We start with a nanobody of 115 residues, placed against a bacterial SpoVG family protein. Every structure and every change in binding here comes from a computational model judging predicted interfaces, and nothing is measured.

Here is the target: MDTVSEIQIIPVKPKDGLIAFASFVINGKVYVGNVAVYTRPADHSIRLVYPQKTLPNGKSIHCVHPITRELGEAIEQAVFQRYKQVIPDELS

And here is our starting binder: QVQLQESGGGLVQAGGSLRLSCAVSGIIVEFNMMYWYRQAPGKQRELVAIIASGDLTYYADSAKGRFTISRDNTKNTVYLQMDNLKPEDTAVYYCNAQSFLKHYWGQGTQVTVSS

This is the structural model for those sequences.
């Protein structure tokens, strides 16, 4: 079973859907930082934009991202739970 | 070890411009979240700007339209271009880097905007 831990949220004033930046650890062993957190308007959930590098030709590629739907959804759920714990103190 | 050193602060007249620099060692600026914060006397430290991967940027309302965060990956340096400065921008400006689970702070550079 994959784990998502050490979740840090930097909430921002919502703007064009952007609500926070996040970082976390996968399976106690892989750190992922530089993740942007957006609202997903259709279903009261979030969308994650994983770290990217812009290549000299203008194309962007992801530096790290989940390759299974199961892990991607687990990360979204964990990040959103942590975000909800943080926002009453930061945004109220 | 990680070190952040801000420079470029000073005294400037209202309407003027300054460019702050944050020289970073021990962390690769291109791959990490970088921040500018400021703290005026008697106030809480407040976020000014963020630069994230893919050059995604965020600005606090107080900075939007006047300040620009950027980075030079070959010099491992982050900049804050501040234009149309106002007396209310007077503060100590801090660079901050996130690496793994920790945030690292510089010692700050004073910006004073006179009328």
């Amino acid at each position: 079973m994959d784990t998502v831990s050490e979740i840090q949220i930097i909430p921002v004033k919502p703007k064009d859907g952007l609500i926070a930046f996040a970082s976390f650890v996968i399976n106690g062993k892989v750190y992922v930082g530089n993740v942007a957190v957006y609202t997903r308007p259709a279903d009261h959930s979030i969308r994650l934009v994983y770290p990217q590098k812009t290549l000299p030709n203008g194309k962007s590629i992801h530096c790290v991202h989940p390759i299974t739907r199961e892990l991607g959804e687990a990360i979204e759920q964990a990040v959103f739970q942590r975000y909800k714990q943080v926002i009453p103190d930061e945004l109220s | 070890q990680v070190q952040l050193q801000e420079s470029g602060g000073g005294l400037v007249q209202a309407g003027g411009s300054l460019r702050l620099s944050c020289a970073v060692s021990g962390i690769i600026v291109e791959f990490n979240m970088m921040y500018w914060y400021r703290q005026a006397p008697g106030k809480q430290r407040e976020l000014v700007a963020i630069i994230a991967s893919g050059d995604l940027t965020y600005y606090a309302d107080s900075a939007k339209g006047r300040f620009t965060i950027s980075r030079d990956n070959t010099k491992n340096t982050v900049y804050l271009q501040m234009d149309n400065l106002k007396p209310e921008d007077t503060a100590v400006y801090y660079c901050n880097a996130q690496s793994f689970l920790k945030h690292y702070w510089g010692q700050g550079t004073q910006v004073t905007v006179s009328s």

We number straight along each chain, without an antibody numbering scheme.

All three binder loops take part. In CDR1, E30 forms a salt bridge with target K53, and the F31 backbone hydrogen-bonds to target N34. Binder M33 joins CDR2's I50, A52 and L56 around target F21, while binder Y58 and D61 reach the target loop holding V12 and K13. In CDR3, Q98 hydrogen-bonds to target S23, and F100 and L101 lean on target Y31.

Each candidate is made from the best design so far, which we call the baseline, and compared with it.

## Candidate 1: T57W

Should the binder carry T57W, its predicted affinity falls. This CDR2 threonine has no lasting contact with the target, and with tryptophan the model cannot place the binder reliably. Perhaps the large ring disturbs the loop, but the contacts do not tell us. We keep the starting design.

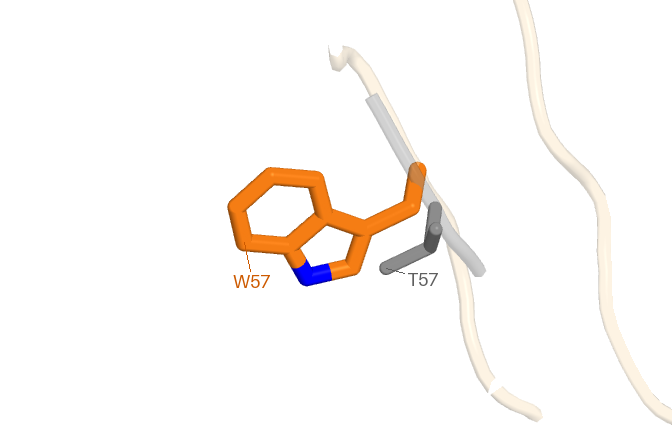
T57W, with no target residue near enough to draw; close-ups show the old side chain in gray, the new in orange and target residues in blue. These views use one predicted model apiece and draw its polar contacts as dashes; the description keeps to bonds found in a majority of the models.

## Candidate 2: A52I

The computed effect of A52I on affinity is beneficial. This CDR2 alanine touches target F21, and isoleucine reaches both F21 and N34. Binder Y58 also gains contact with F21, though binder M33 loses it and binder S53 stops resting on target P51 and Q52. The larger hydrophobic side chain plausibly fills space beside the aromatic ring. This becomes our baseline.

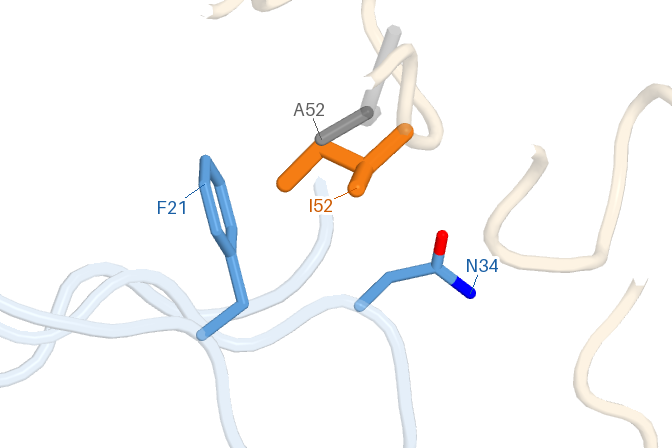
A52I beside target F21 and N34.

## Candidate 3: H103Q

The predicted effect of H103Q is that binding gets much weaker. The CDR3 histidine only grazes target Q8 and I10, yet glutamine leaves no dependable binding arrangement. Such light contact hardly explains the result; the ring may help shape the loop. Histidine stays.

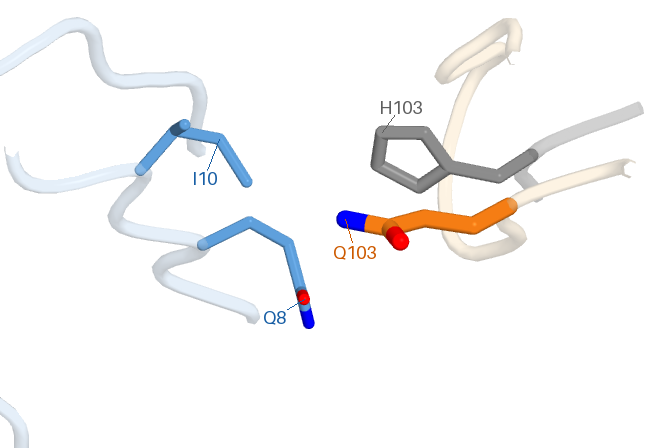
H103Q near target Q8 and I10.

## Candidate 4: Y58G

Y58G is predicted to make the binder far more potent than the baseline. That is striking, because the CDR2 tyrosine lies against target V12, L18 and F21 and hydrogen-bonds to the K13 backbone, whereas glycine just brushes V12 and F21.

So look at the neighbours. Binder L47 and I50 now meet target I10, and binder L56 meets target L18. Binder E30 loses its salt bridge and G54 its backbone bond to target Q52, but an unfavorable pairing of binder K64 with target K15 also disappears. Glycine seems to let the binder settle into a better hydrophobic fit. We carry it forward alongside A52I.

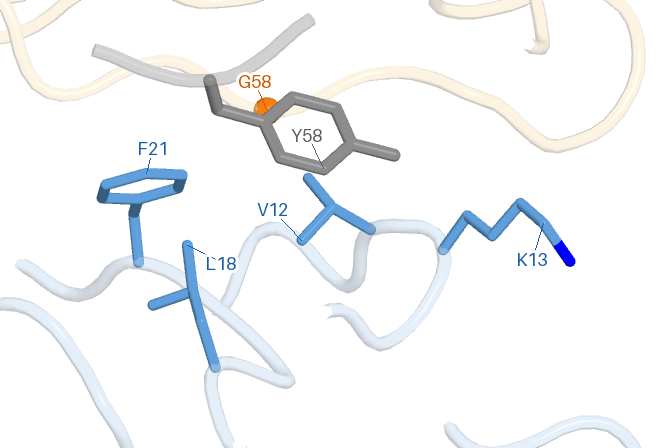
Y58G with target V12, K13, L18 and F21.

## Candidate 5: N32K

Against this target, N32K is expected to make a much worse binder. The CDR1 asparagine sits at the fringe of target N34, and with lysine the placement becomes uncertain. A long, positive side chain may be hard to accommodate here. We drop the swap.

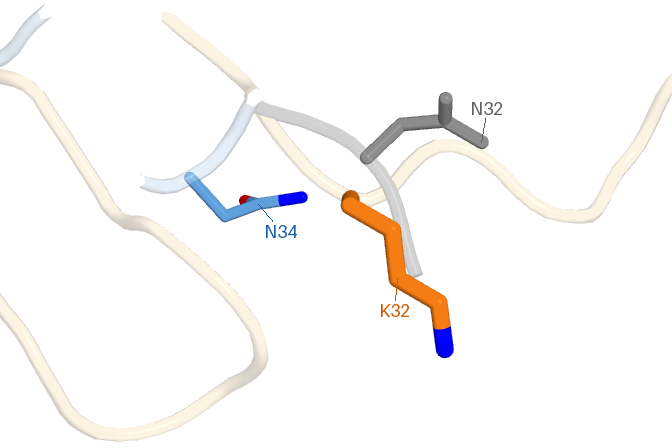
N32K near target N34, with the variant laid onto the earlier design's pose.

## Candidate 6: Y59S

The Y59S swap is roughly neutral for predicted affinity. This CDR2 position hydrogen-bonds to target K13 backbone to backbone, and serine keeps that bond, which needs no aromatic ring. The baseline is unchanged.

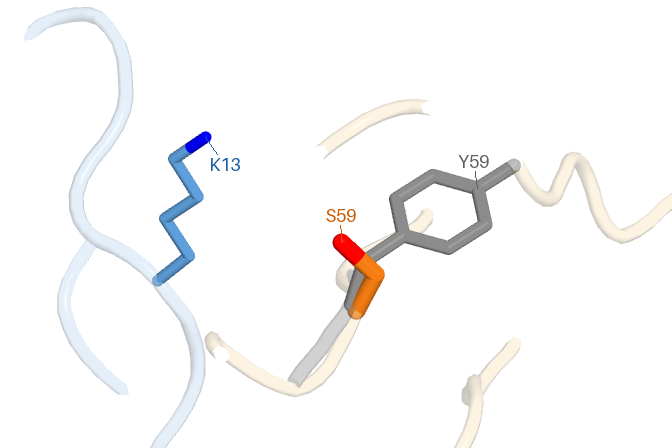
Y59S beside target K13.

## Candidate 7: Y59F

Should the binder carry Y59F, its modelled affinity holds about steady. The hydroxyl goes, but the main-chain bond to target K13 survives again, suggesting that the backbone does the work here. The baseline keeps its tyrosine.

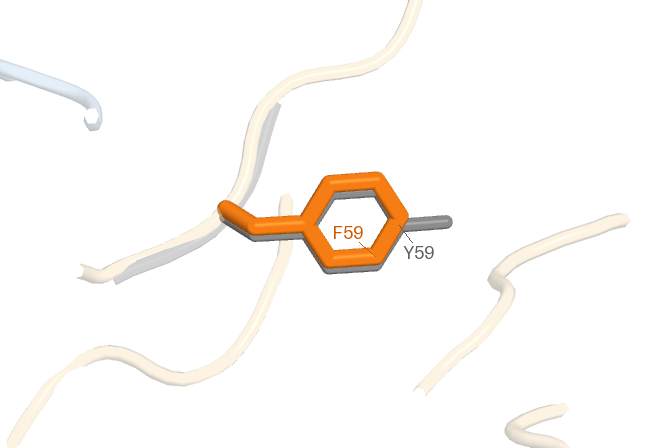
Y59F, with no target residue close enough to draw.

## Candidate 8: Q98I

For Q98I, the predicted effect on affinity is strongly detrimental. In the baseline, this CDR3 glutamine hydrogen-bonds to target Q8, S23 and Y31. An isoleucine side chain can neither donate nor accept such bonds, which probably explains why no convincing complex emerges. We keep glutamine.

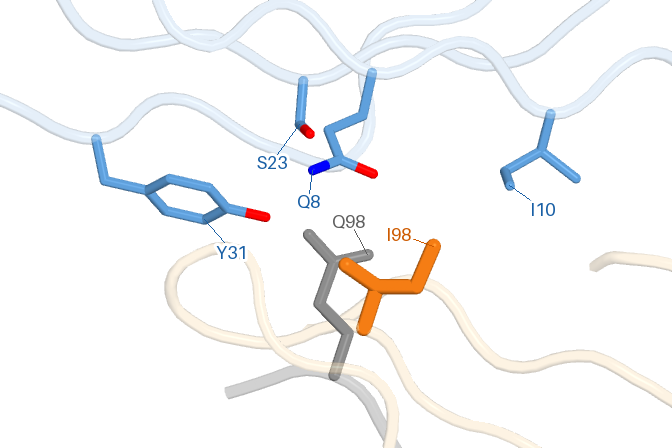
Q98I among target Q8, I10, S23 and Y31.

## Candidate 9: N32H

With N32H, binding is expected to be neither much stronger nor much weaker. Histidine skims target N34 just as asparagine does. Compared with lysine, it is compact and mostly uncharged, which may be why CDR1 tolerates it. The baseline stands.

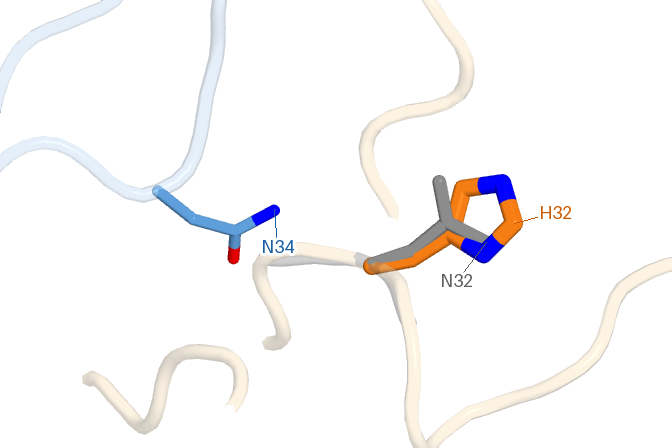
N32H near target N34.

## Candidate 10: Y59S+F100G

Y59S+F100G should, by the model's estimate, render the binder more potent than the baseline. Serine preserves the backbone bond to target K13. In CDR3, phenylalanine rests against target Y31, while glycine hardly reaches it.

Y59S alone was neutral on this same baseline, so the gain appears to need F100G, either by itself or with the serine. Lost contact does not explain an improvement, though glycine may let the loop relax. Both swaps join the baseline.

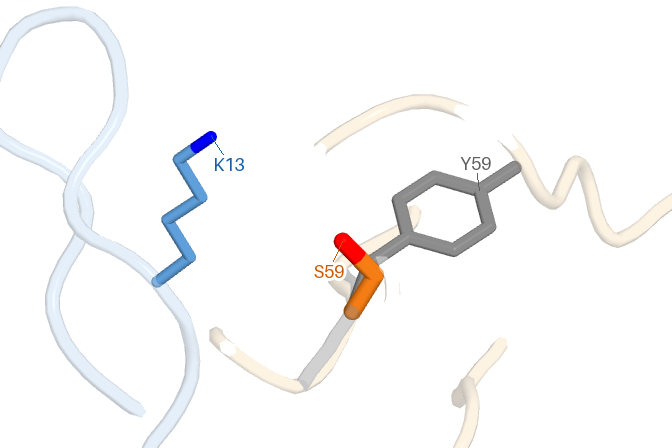
The Y59S half of the pair, beside target K13.

## Candidate 11: M33T

In the model, M33T makes for a far poorer binder. The CDR1 methionine lies across target G33 and N34, and threonine trades this for a hydrogen bond to N34. Binder G100 and L101 gain contacts with target Y31. However, binder F31 loses its backbone bond to N34, S53 its packing there, and Q98 its bond to target S23. The short, branched side chain apparently unsettles the surrounding network. Methionine stays.

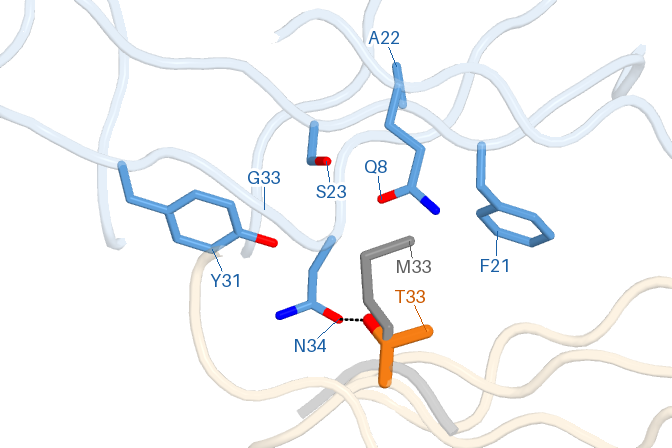
M33T with target Q8, F21, A22, S23, Y31, G33 and N34.

## Candidate 12: Y35R+T57Q

The Y35R+T57Q pair sharply reduces predicted affinity. In CDR1, tyrosine hydrogen-bonds to target Q8 and presses against I10; arginine keeps only the I10 contact. At binder position 57, glutamine still brushes target L18 and F21 but no longer K15. The lost bond and a charge beside hydrophobic I10 are plausible causes, but we cannot separate the swaps. We take neither.

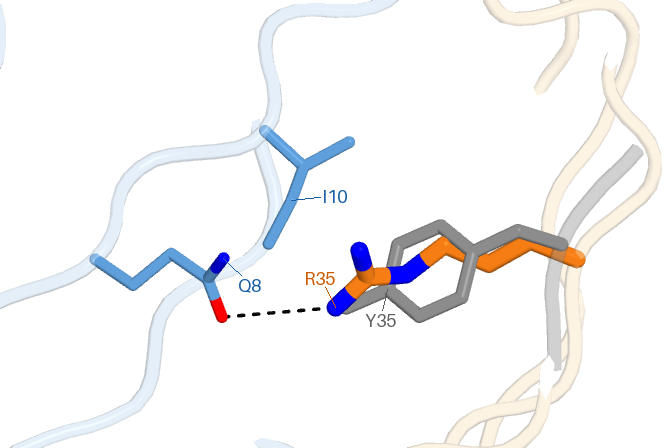
The Y35R half of the pair, with target Q8 and I10.

## Candidate 13: I52F

Should the binder carry I52F, its computed affinity drops steeply. Isoleucine fits against target F21 and N34, while phenylalanine yields no trustworthy placement. Since isoleucine outdid alanine, we can infer room for a medium side chain but probably not a rigid ring. Isoleucine stays.

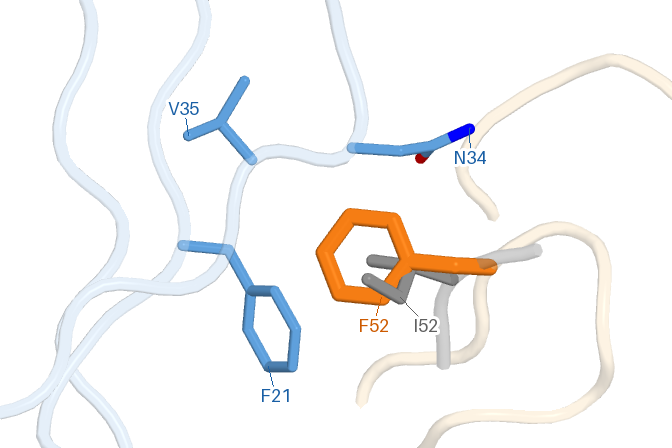
I52F with target F21, N34 and V35.

## Candidate 14: G58T

The expected effect of G58T on affinity is severely detrimental. Glycine makes only glancing contact with target V12 and F21, and with threonine the model finds no firm arrangement. Both tyrosine and threonine trail glycine, so the closer fit may depend on an absent side chain or a flexible backbone. We keep glycine.

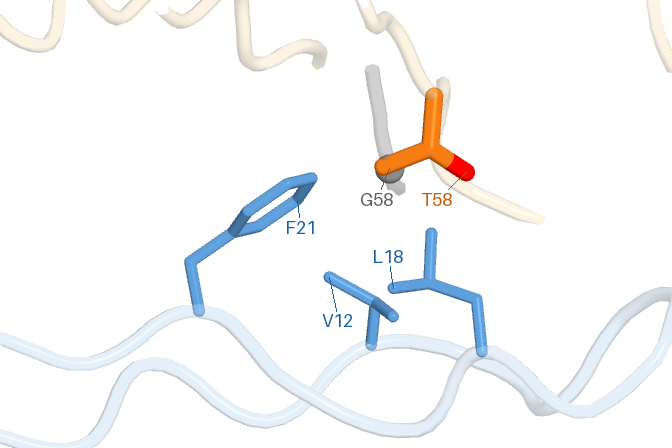
G58T near target V12, L18 and F21.

## Candidate 15: Y35L+I52D

With Y35L+I52D, binding is predicted to get far weaker. The complex can no longer be modelled with confidence. Leucine lacks the hydroxyl that tyrosine offers target Q8, and aspartate puts a charge where isoleucine meets target F21 and N34. Either could be responsible, and we discard both.

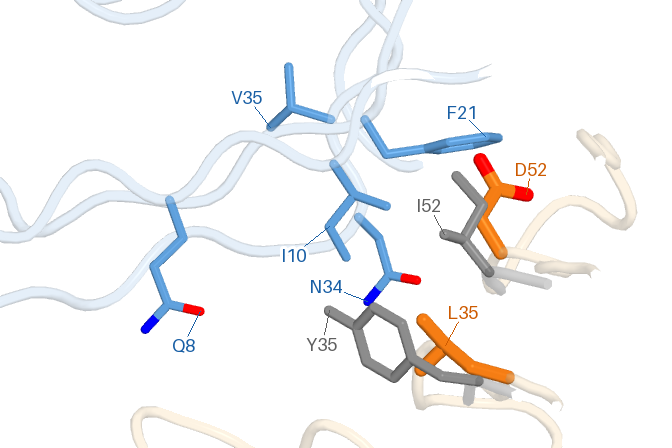
Y35L+I52D with target Q8, I10, F21, N34 and V35.

## Candidate 16: L101K

L101K is predicted to leave the binder less potent than the baseline. This CDR3 leucine touches target E6 and V25. Lysine adds a salt bridge to E6 but gives up V25. Elsewhere, binder E30 regains its bridge to target K53, and the G100 backbone bonds to target Y31. Yet binder L47 loses target I10, and Q98 and H103 lose their bonds to target S23 and Q8, respectively. Exposed salt bridges apparently fail to repay those losses. Leucine stays.

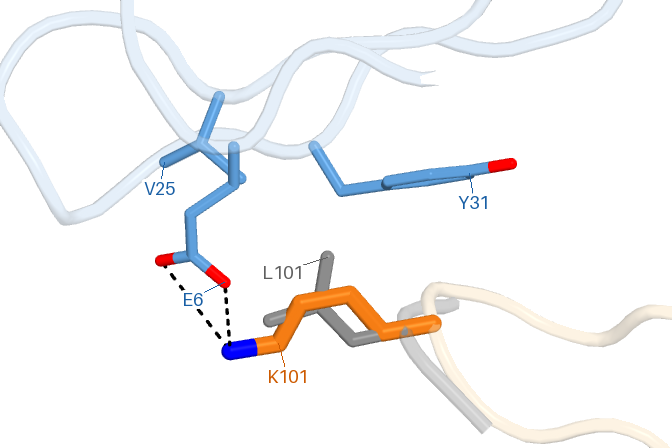
L101K with target E6, V25 and Y31.

## Candidate 17: E30R+N32R

Against the target, E30R+N32R makes for a much worse binder in the model. In CDR1, the glutamate's faint contact with target K53 gives way to an arginine with no stable partner. Binder position 32 moves from grazing target N34 to a salt bridge with target E6, and binder H103 loses its bond to target Q8. This echoes N32K, although E30R may contribute too. We retain the baseline.

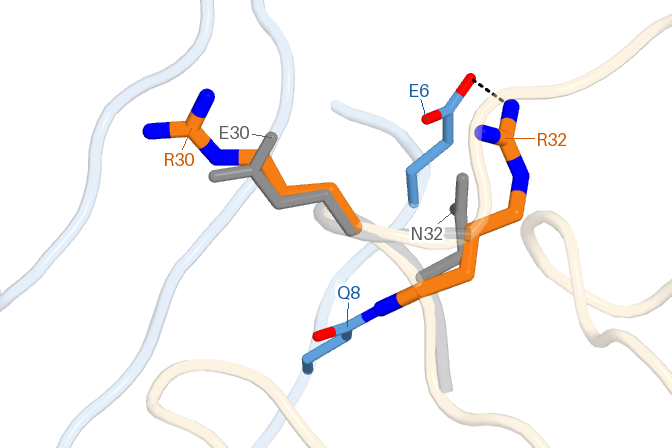
E30R+N32R with target E6 and Q8, the old binder laid onto the new pose.

## What the target wants

Our best design carries A52I+Y58G+Y59S+F100G. It is predicted to bind far better than the start, with a confidently modelled interface.

Its sequence is: QVQLQESGGGLVQAGGSLRLSCAVSGIIVEFNMMYWYRQAPGKQRELVAIIISGDLTGSADSAKGRFTISRDNTKNTVYLQMDNLKPEDTAVYYCNAQSGLKHYWGQGTQVTVSS

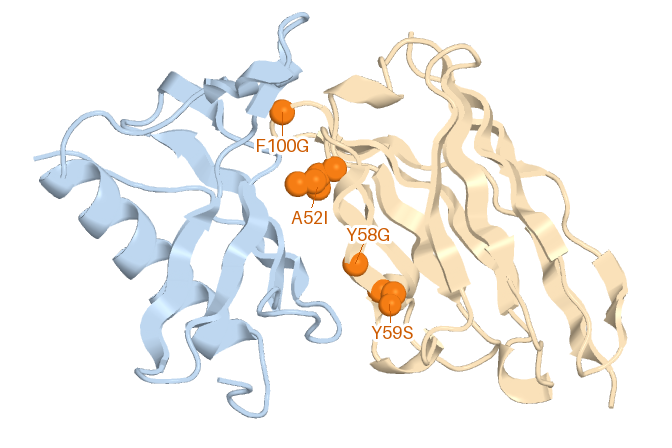
The whole final complex, with the target pale blue, the binder pale orange and side chains that differ from the start as orange spheres.

The predictions favor hydrophobic cover for target I10, L18 and F21, supplied by binder Y35, L47, I50, I52 and L56. Position 52 does best with a medium aliphatic side chain, and position 58 with glycine. Glycine also suits position 100, at least alongside S59.

Around that patch, they favor keeping the hydrogen bonds: binder Q98 to target Q8, S23 and Y31, binder Y35 and H103 to target Q8, and the backbones of binder F31 and S53 to target N34. Binder M33 should stay against target G33 and N34, and binder L101 against target V25. Position 59 bonds to target K13 through its backbone and accepts tyrosine, phenylalanine or serine.

Finally, the predictions argue against large rings at binder positions 52 and 57, long positive side chains at 32, and giving up packing or hydrogen bonds to gain a salt bridge with target E6.